Client: Which surface of the target does the binder cover?

Consultant: A largely helical face and its neighbouring loops on a DUF6933 domain-containing protein from Vibrio parahaemolyticus. The 63-residue minibinder lays two helices and both tails across it. All structures and binding effects here are computed estimates that experiments would have to confirm.

Client: The target sequence is: MYQLRCTKKSQDLLGLRPQDLSDIESEHHILGNWYMHTFTQERQKCLFFMEEKTLMSFVLIGFKKSEFKHFNEAFKSGLLTLLELENAPNEILSSFENAEPNISFTKTDSRKLLGHVNDKMSLYQDFIYSDGGFEHCDLAQITAKLIECLKKSWIGHYQ

The starting binder is: QAYEFSDEKWFKGSPEFLKRLRERRKELKEKKEKKGEKSEEEVEELLEEWLEEKGPLRFEDLD

A model of the two together, with the target as the first chain:
């Protein structure tokens, strides 16, 4: 039960045609609604995902259009890895592992959230570059670092 | 022709993290074989509680 709000660039990367897109639905499932974008770094196409309520994010490196029939499994694997990185309880992990990864692709619907997508994606690229590129970086650590930065920002803004 | 996902492709993390990831996924598959699933409402309650424990990880409109 996931909605992926895909930028035009990510739609093109996956080969999504207008008839492959669903209408945007107002769902309130926790961790069910994500933005998807793409970037190229070191000649690799990467998929970037950001959850629209928490702004938690992850990246899939080196995704190819020929792999689209495996996309739902790739997304599920990335999501499970993010949850494990953040030490989610076994009951939560088990529920996500056992569920069918049903995905609806939609257009994007928020310029503000797209701004957050672009900001987070740029930080990923900067940290990858600063760490010495894909050869030397630790993407799990970069993902965790972005989440910690987000928590500190939220605490400051709430005060 | 079969596409297989590798943790090294998605998350270039430490060997210890990757080992923990594999072990936990194996445990989860064993539980699936032995137990029924929690209801969707029960999982959403657990997830909501877990996110609250991690601190203010909720989106606010902050430009």

What do L57I and E60K do in the binder's C-terminal tail?

Consultant: Leu57 packs on target Met56 and Lys151, while Glu60 grazes target Tyr158. The design is predicted to bind about as well as the parent sequence, meaning the best so far, which stays. Ile57 meets target Leu150 and Lys151, apparently an even trade, and Lys60 finds no steady partner.

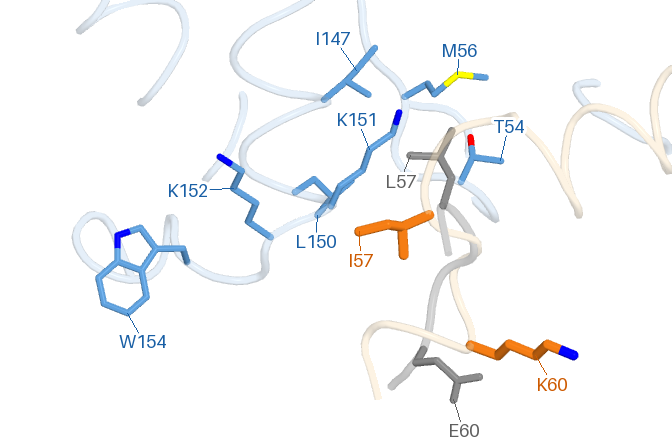
L57I and E60K near target Met56, Leu150 and Lys151, with old side chains gray, new ones orange and target residues blue. Only one of the repeated predictions is pictured each time, with dashes for its possible hydrogen bonds; some don't hold up in repeat predictions, and the text doesn't count them.

Client: What about W10M with E40Y?

Consultant: Trp10, in the N-terminal loop, rests on target Leu60 and Ala74; Glu40, in the second helix, brushes target His29. Predicted binding is much the same, so neither is kept. Met10 lies against target Phe58, Leu60 and Gly78, plausibly replacing the ring's greasy contact, and Tyr40 hydrogen-bonds to the target's Ile30 backbone.

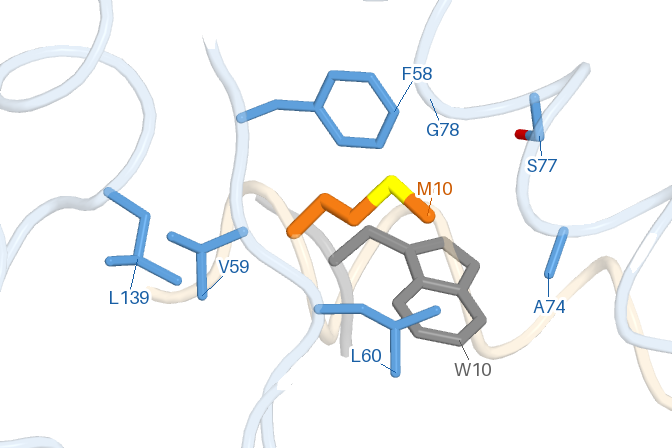
W10M beside target Phe58, Leu60, Ala74 and Gly78.

Client: And E60Y alone?

Consultant: Binder Glu60 has only that faint contact with target Tyr158. This is a comparable predicted binder, and the parent sequence stands. Tyr60 packs on target Lys112, but perhaps a contact from a loose tail adds little.

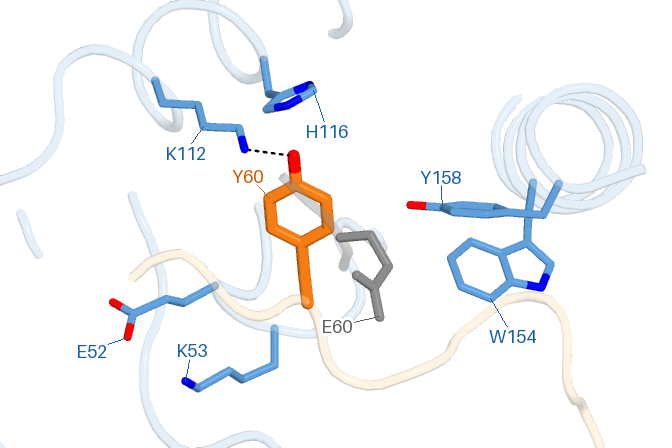
E60Y with target Lys112 and Tyr158.

Client: How do R58L and D63G fare?

Consultant: In the tail, Arg58 skims target Lys53 and Thr54, and Asp63 forms a salt bridge with target Lys112. The design is predicted to bind similarly and is set aside. Leu58 remains peripheral and Gly63 loses the bridge, suggesting that this charge pair is dispensable.

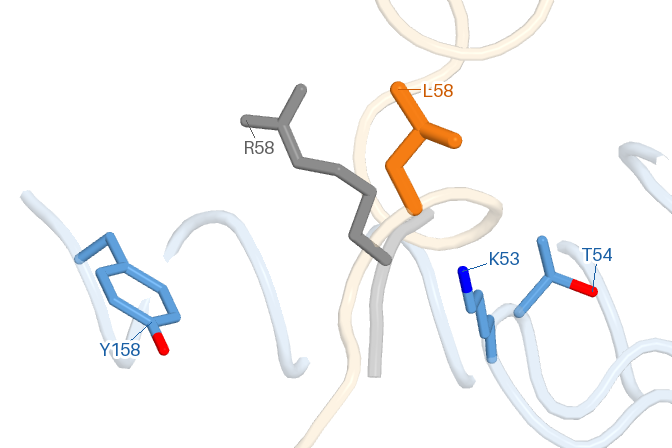
R58L near target Lys53 and Thr54.

Client: Suppose L57K, R58N and D63E come together?

Consultant: They replace Leu57 on target Met56 and Lys151, the peripheral Arg58, and Asp63 with its bridge to target Lys112. Predicted binding hardly moves, and none carries forward. Lys57 and Asn58 merely graze target Lys53, and Glu63 has no lasting contact. This stretch seems to contribute little.

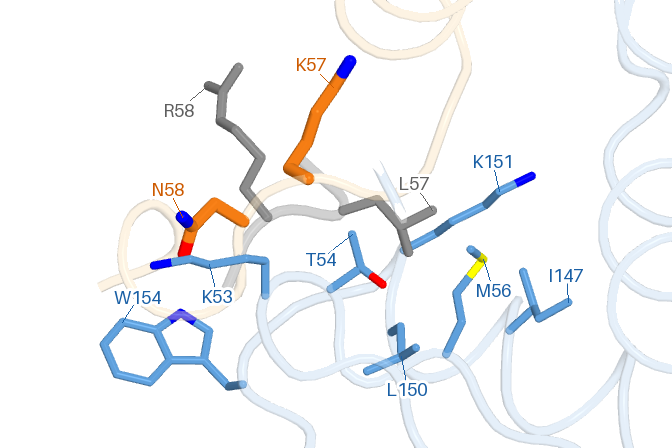
L57K and R58N near target Lys53, Thr54, Met56 and Lys151.

Client: What happens with K32G?

Consultant: Lys32, late in the first helix, packs on target Asn98. The mutant is a better predicted binder and becomes the parent sequence. Gly32 only brushes target Ser94 and Asn98, but farther away binder Trp10 gains a backbone hydrogen bond with target Ile61 and packs on Glu67. Removing a long side chain may let the binder settle differently.

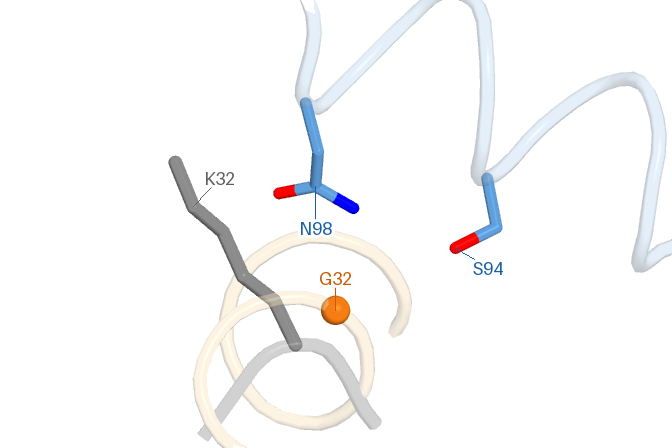
K32G beside target Ser94 and Asn98.

Client: And E37V with K38L, between the helices?

Consultant: Glu37 now has no steady partner, and Lys38 lies against target Glu91. This design is predicted to bind better, so both are kept. Val37 packs on target Ser95 and Asn98, while Leu38 retains the Glu91 contact. Uncharged side chains may sit more comfortably against this target helix, though neither mutation can be credited alone.

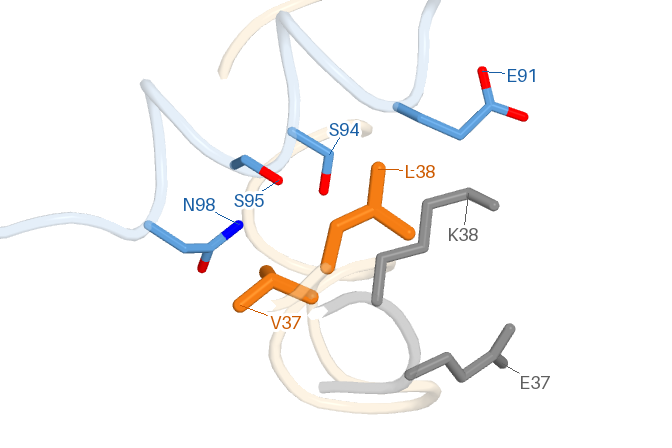
E37V and K38L by target Glu91, Ser95 and Asn98, with the old binder laid onto the new pose.

Client: What does L28A do?

Consultant: Leu28, in the first helix, packs on target Leu93, Ser94 and Glu97, and its backbone hydrogen-bonds to Ser94 and Asn98. The prediction is essentially unchanged, leaving the parent sequence in place. Ala28 preserves all those contacts, so the larger side chain appears unnecessary.

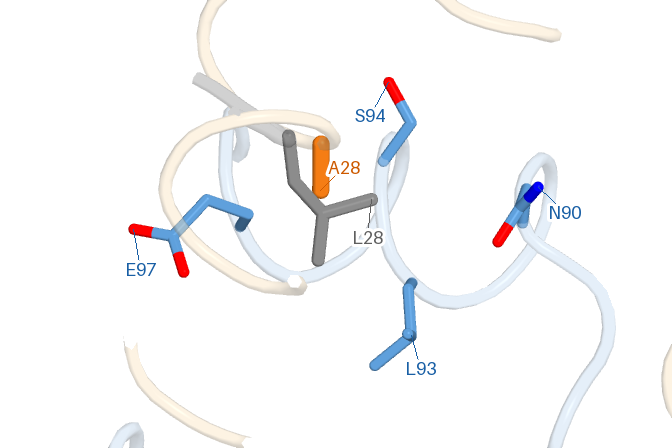
L28A against target Leu93, Ser94 and Glu97.

Client: How about D61E and L62F in the tail?

Consultant: Asp61 forms a salt bridge with target Lys112 and a hydrogen bond with His116, which binder Leu62 just reaches. The result is an equivalent predicted binder, and it is not adopted. Both new side chains make only glancing contacts, while binder Phe59 gains packing on target Leu55, Lys112 and His116, possibly compensating.

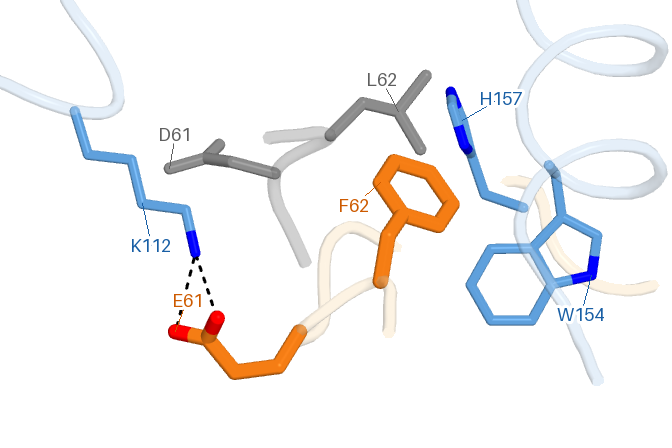
D61E and L62F near target Lys112, Trp154 and His157, with the old binder superposed on the new pose.

Client: What comes of W10Y with P56L?

Consultant: Trp10 packs on target Leu60, Phe63, Glu67 and Ala74, with its backbone bonded to Ile61. Pro56, just past the second helix, touches target Trp154. Together the mutations make a better predicted binder, and both carry forward. Tyr10 keeps the old contacts, adds target Gly62 and hydrogen-bonds to Glu67. Leu56 settles among target Met56, Ile147, Leu150 and Lys151. The hydroxyl, the hydrophobic packing or both could be responsible.

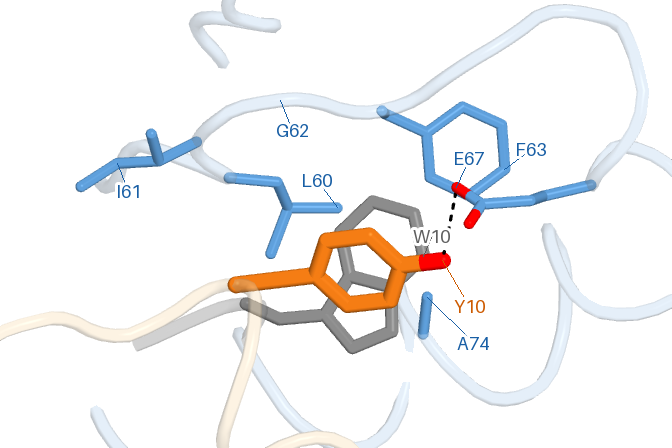
W10Y among target Leu60, Ile61, Phe63, Glu67 and Ala74.

Client: And L18R?

Consultant: Leu18, in the first helix, has no consistent target contact. The design is predicted to bind no better or worse, so Leu18 stays. Arg18 hydrogen-bonds to target Thr81, but losses elsewhere, including binder Val37 against target Ser95, may cancel the gain.

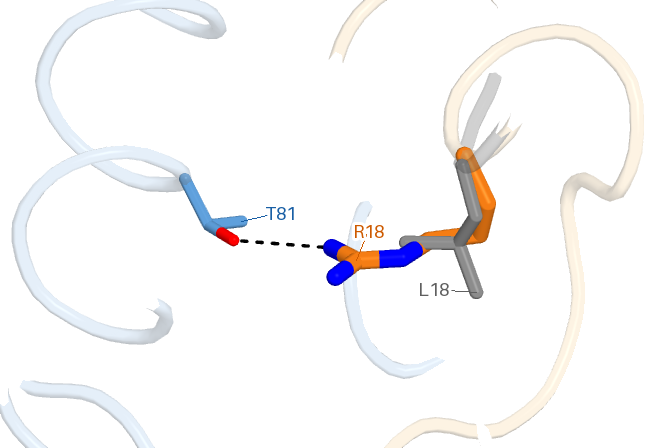
L18R next to target Thr81.

Client: What about R24T, L38H and R58S?

Consultant: Arg24, in the first helix, forms a salt bridge with target Glu84 and a hydrogen bond with Asn90. Leu38 packs on target Glu91, and Arg58 has no steady partner. This is a poorer predicted binder, and it is dropped. Thr24 still touches Glu84 but makes neither polar bond; His38 stays on Glu91, and Ser58 grazes target Lys152. Losing arginine's reach and charge at 24 is a likely cause, though it is not isolated.

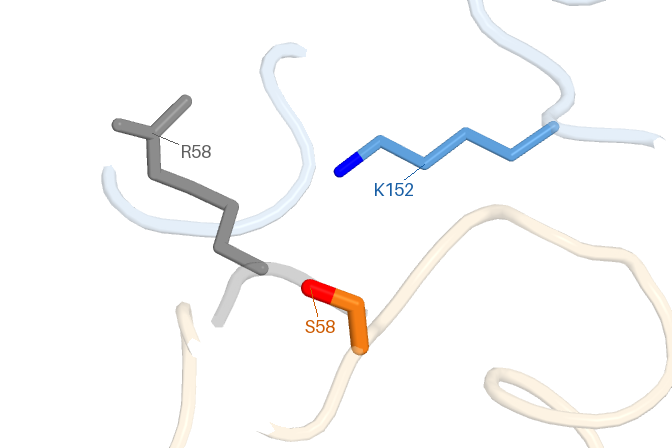
R58S near target Lys152, with the old binder laid onto the new pose.

Client: How do L21M, L28A and V43L do together?

Consultant: In the first helix, Leu21 packs on target Thr81 and Glu84, and Leu28 on Leu93, Ser94 and Glu97. In the second, Val43 scarcely reaches target Ser95 and Phe96. The combination is predicted to bind better and becomes the parent sequence. Met21 adds target Leu80, Leu43 packs on target Ile92, Ser95 and Phe96, and Ala28 keeps its contacts. Since L28A alone is neutral, fuller hydrophobic packing at 21, 43 or both probably explains the gain.

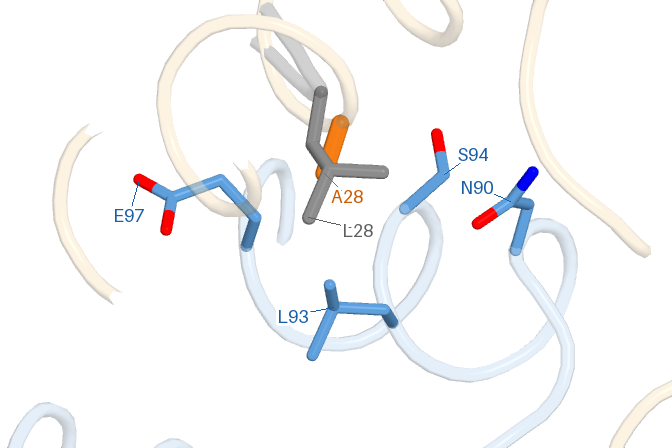
L28A alongside target Asn90, Leu93, Ser94 and Glu97.

Client: And A28Q, G32H and L56D?

Consultant: Ala28 lies against target Leu93, Ser94 and Glu97, Gly32 bonds to Ser94 through its backbone, and Leu56 sits in the patch around target Met56. The design is predicted to bind far worse and is discarded. Gln28 retains only Ser94, His32 engages target Asn98, and both positions lose their backbone hydrogen bonds. Asp56 touches only target Lys151. Bulk at 32 may push the helix away, and a carboxylate suits a greasy patch poorly, but the three effects cannot be separated.

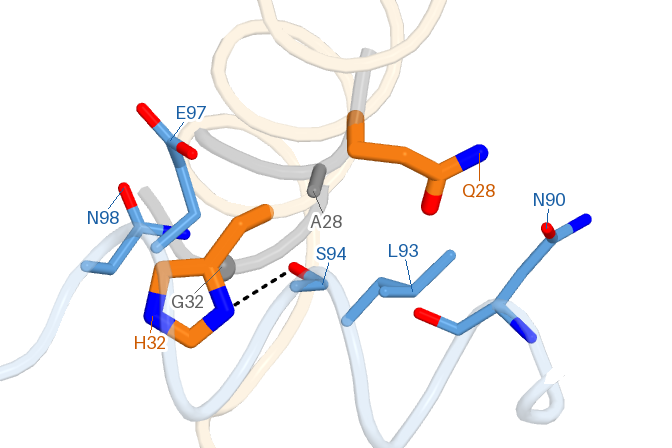
A28Q and G32H facing target Leu93, Ser94, Glu97 and Asn98.

Client: What do F5H, K31E and E44G do?

Consultant: Phe5, near the N-terminus, packs on target His70. On the helices, Lys31 forms a salt bridge with target Glu91, and Glu44 packs on target Ile30 and bonds to its backbone. Predicted binding stays level, and the parent sequence remains. His5 keeps its partner, Glu31 just brushes target Ser94, and Gly44 loses contact. The lost polar bonds may be too exposed to matter much.

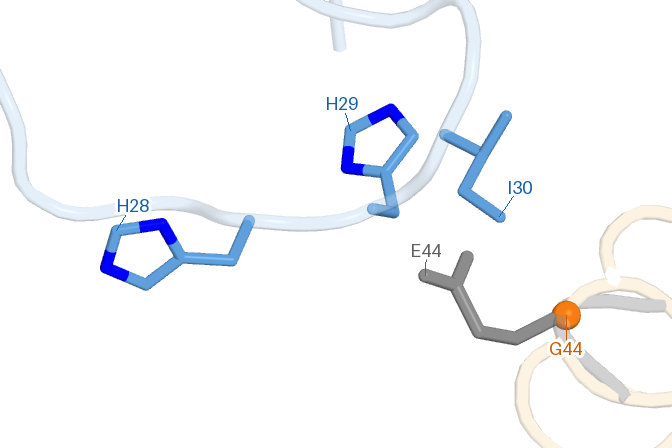
E44G near target His28, His29 and Ile30.

Client: And D7L, K31I and W50F?

Consultant: Asp7, in the N-terminal loop, hydrogen-bonds to target Ser77 but sits near the like-charged Glu73. Lys31 pairs with target Glu91. Trp50, in the second helix, covers target Leu83, Glu86, Ala88, Pro89 and Ile92. This is a similar predicted binder, so none is retained. Leu7 grazes target Thr81, and Ile31 packs on target Asn90 and Ser94. Phe50 swaps target Leu83 for Asn87, suggesting that a smaller ring can cover much the same site.

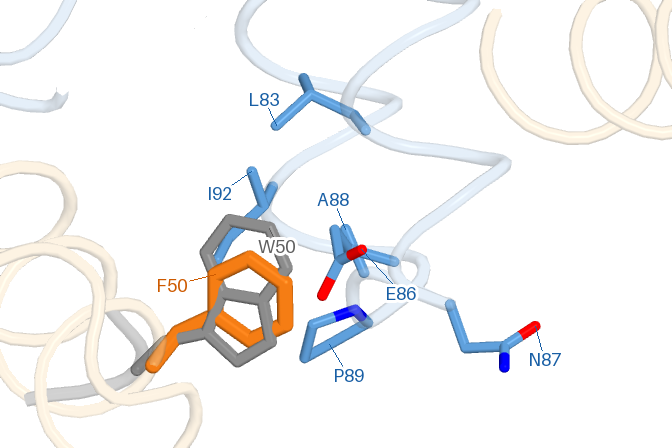
W50F against target Leu83, Glu86, Asn87, Pro89 and Ile92.

Client: Which design is best overall?

Consultant: The one carrying W10Y, L21M, L28A, K32G, E37V, K38L, V43L and P56L. It is predicted to bind far better than the start, with a confidently modelled interface.

Its sequence is: QAYEFSDEKYFKGSPEFLKRMRERRKEAKEKGEKKGVLSEEELEELLEEWLEEKGLLRFEDLD

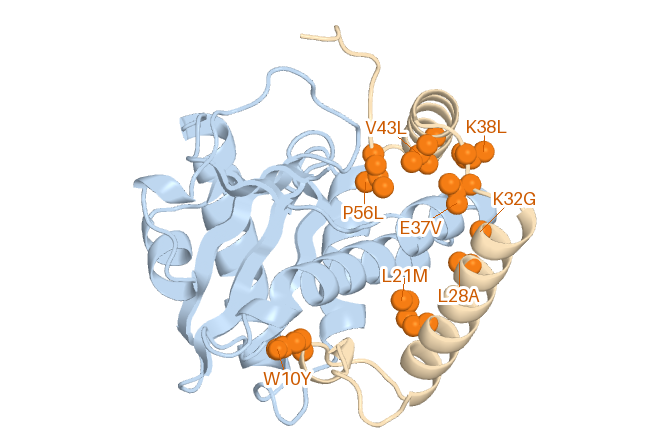
The whole final complex, with the target pale blue, the binder pale orange and side chains that differ from the start as orange spheres.

Client: So what does this target want from a binder?

Consultant: The predictions favor broad hydrophobic packing supported by a few polar bonds, though most mutations are judged only in groups. At binder position 10 they favor tyrosine, covering target Leu60 and bonding to Glu67, with binder Phe11, Lys12 and Phe17 holding the nearby surface. On the first helix they favor Met21 against target Leu80 and Thr81, Arg24 reaching target Glu84 and Asn90, and glycine at 32 beside target Ser94; alanine suffices at 28.

Beyond that, they favor Val37 and Leu38 along the target's Glu91 to Asn98 stretch, Leu43, Leu47 and an aromatic at 50 around target Ile92, and Leu56 against target Met56, Ile147 and Leu150. They argue against shortening binder Arg24, or combining glutamine at 28 and histidine at 32 with an acid at 56. Mutations in the binder's tail from 57 onward make little predicted difference.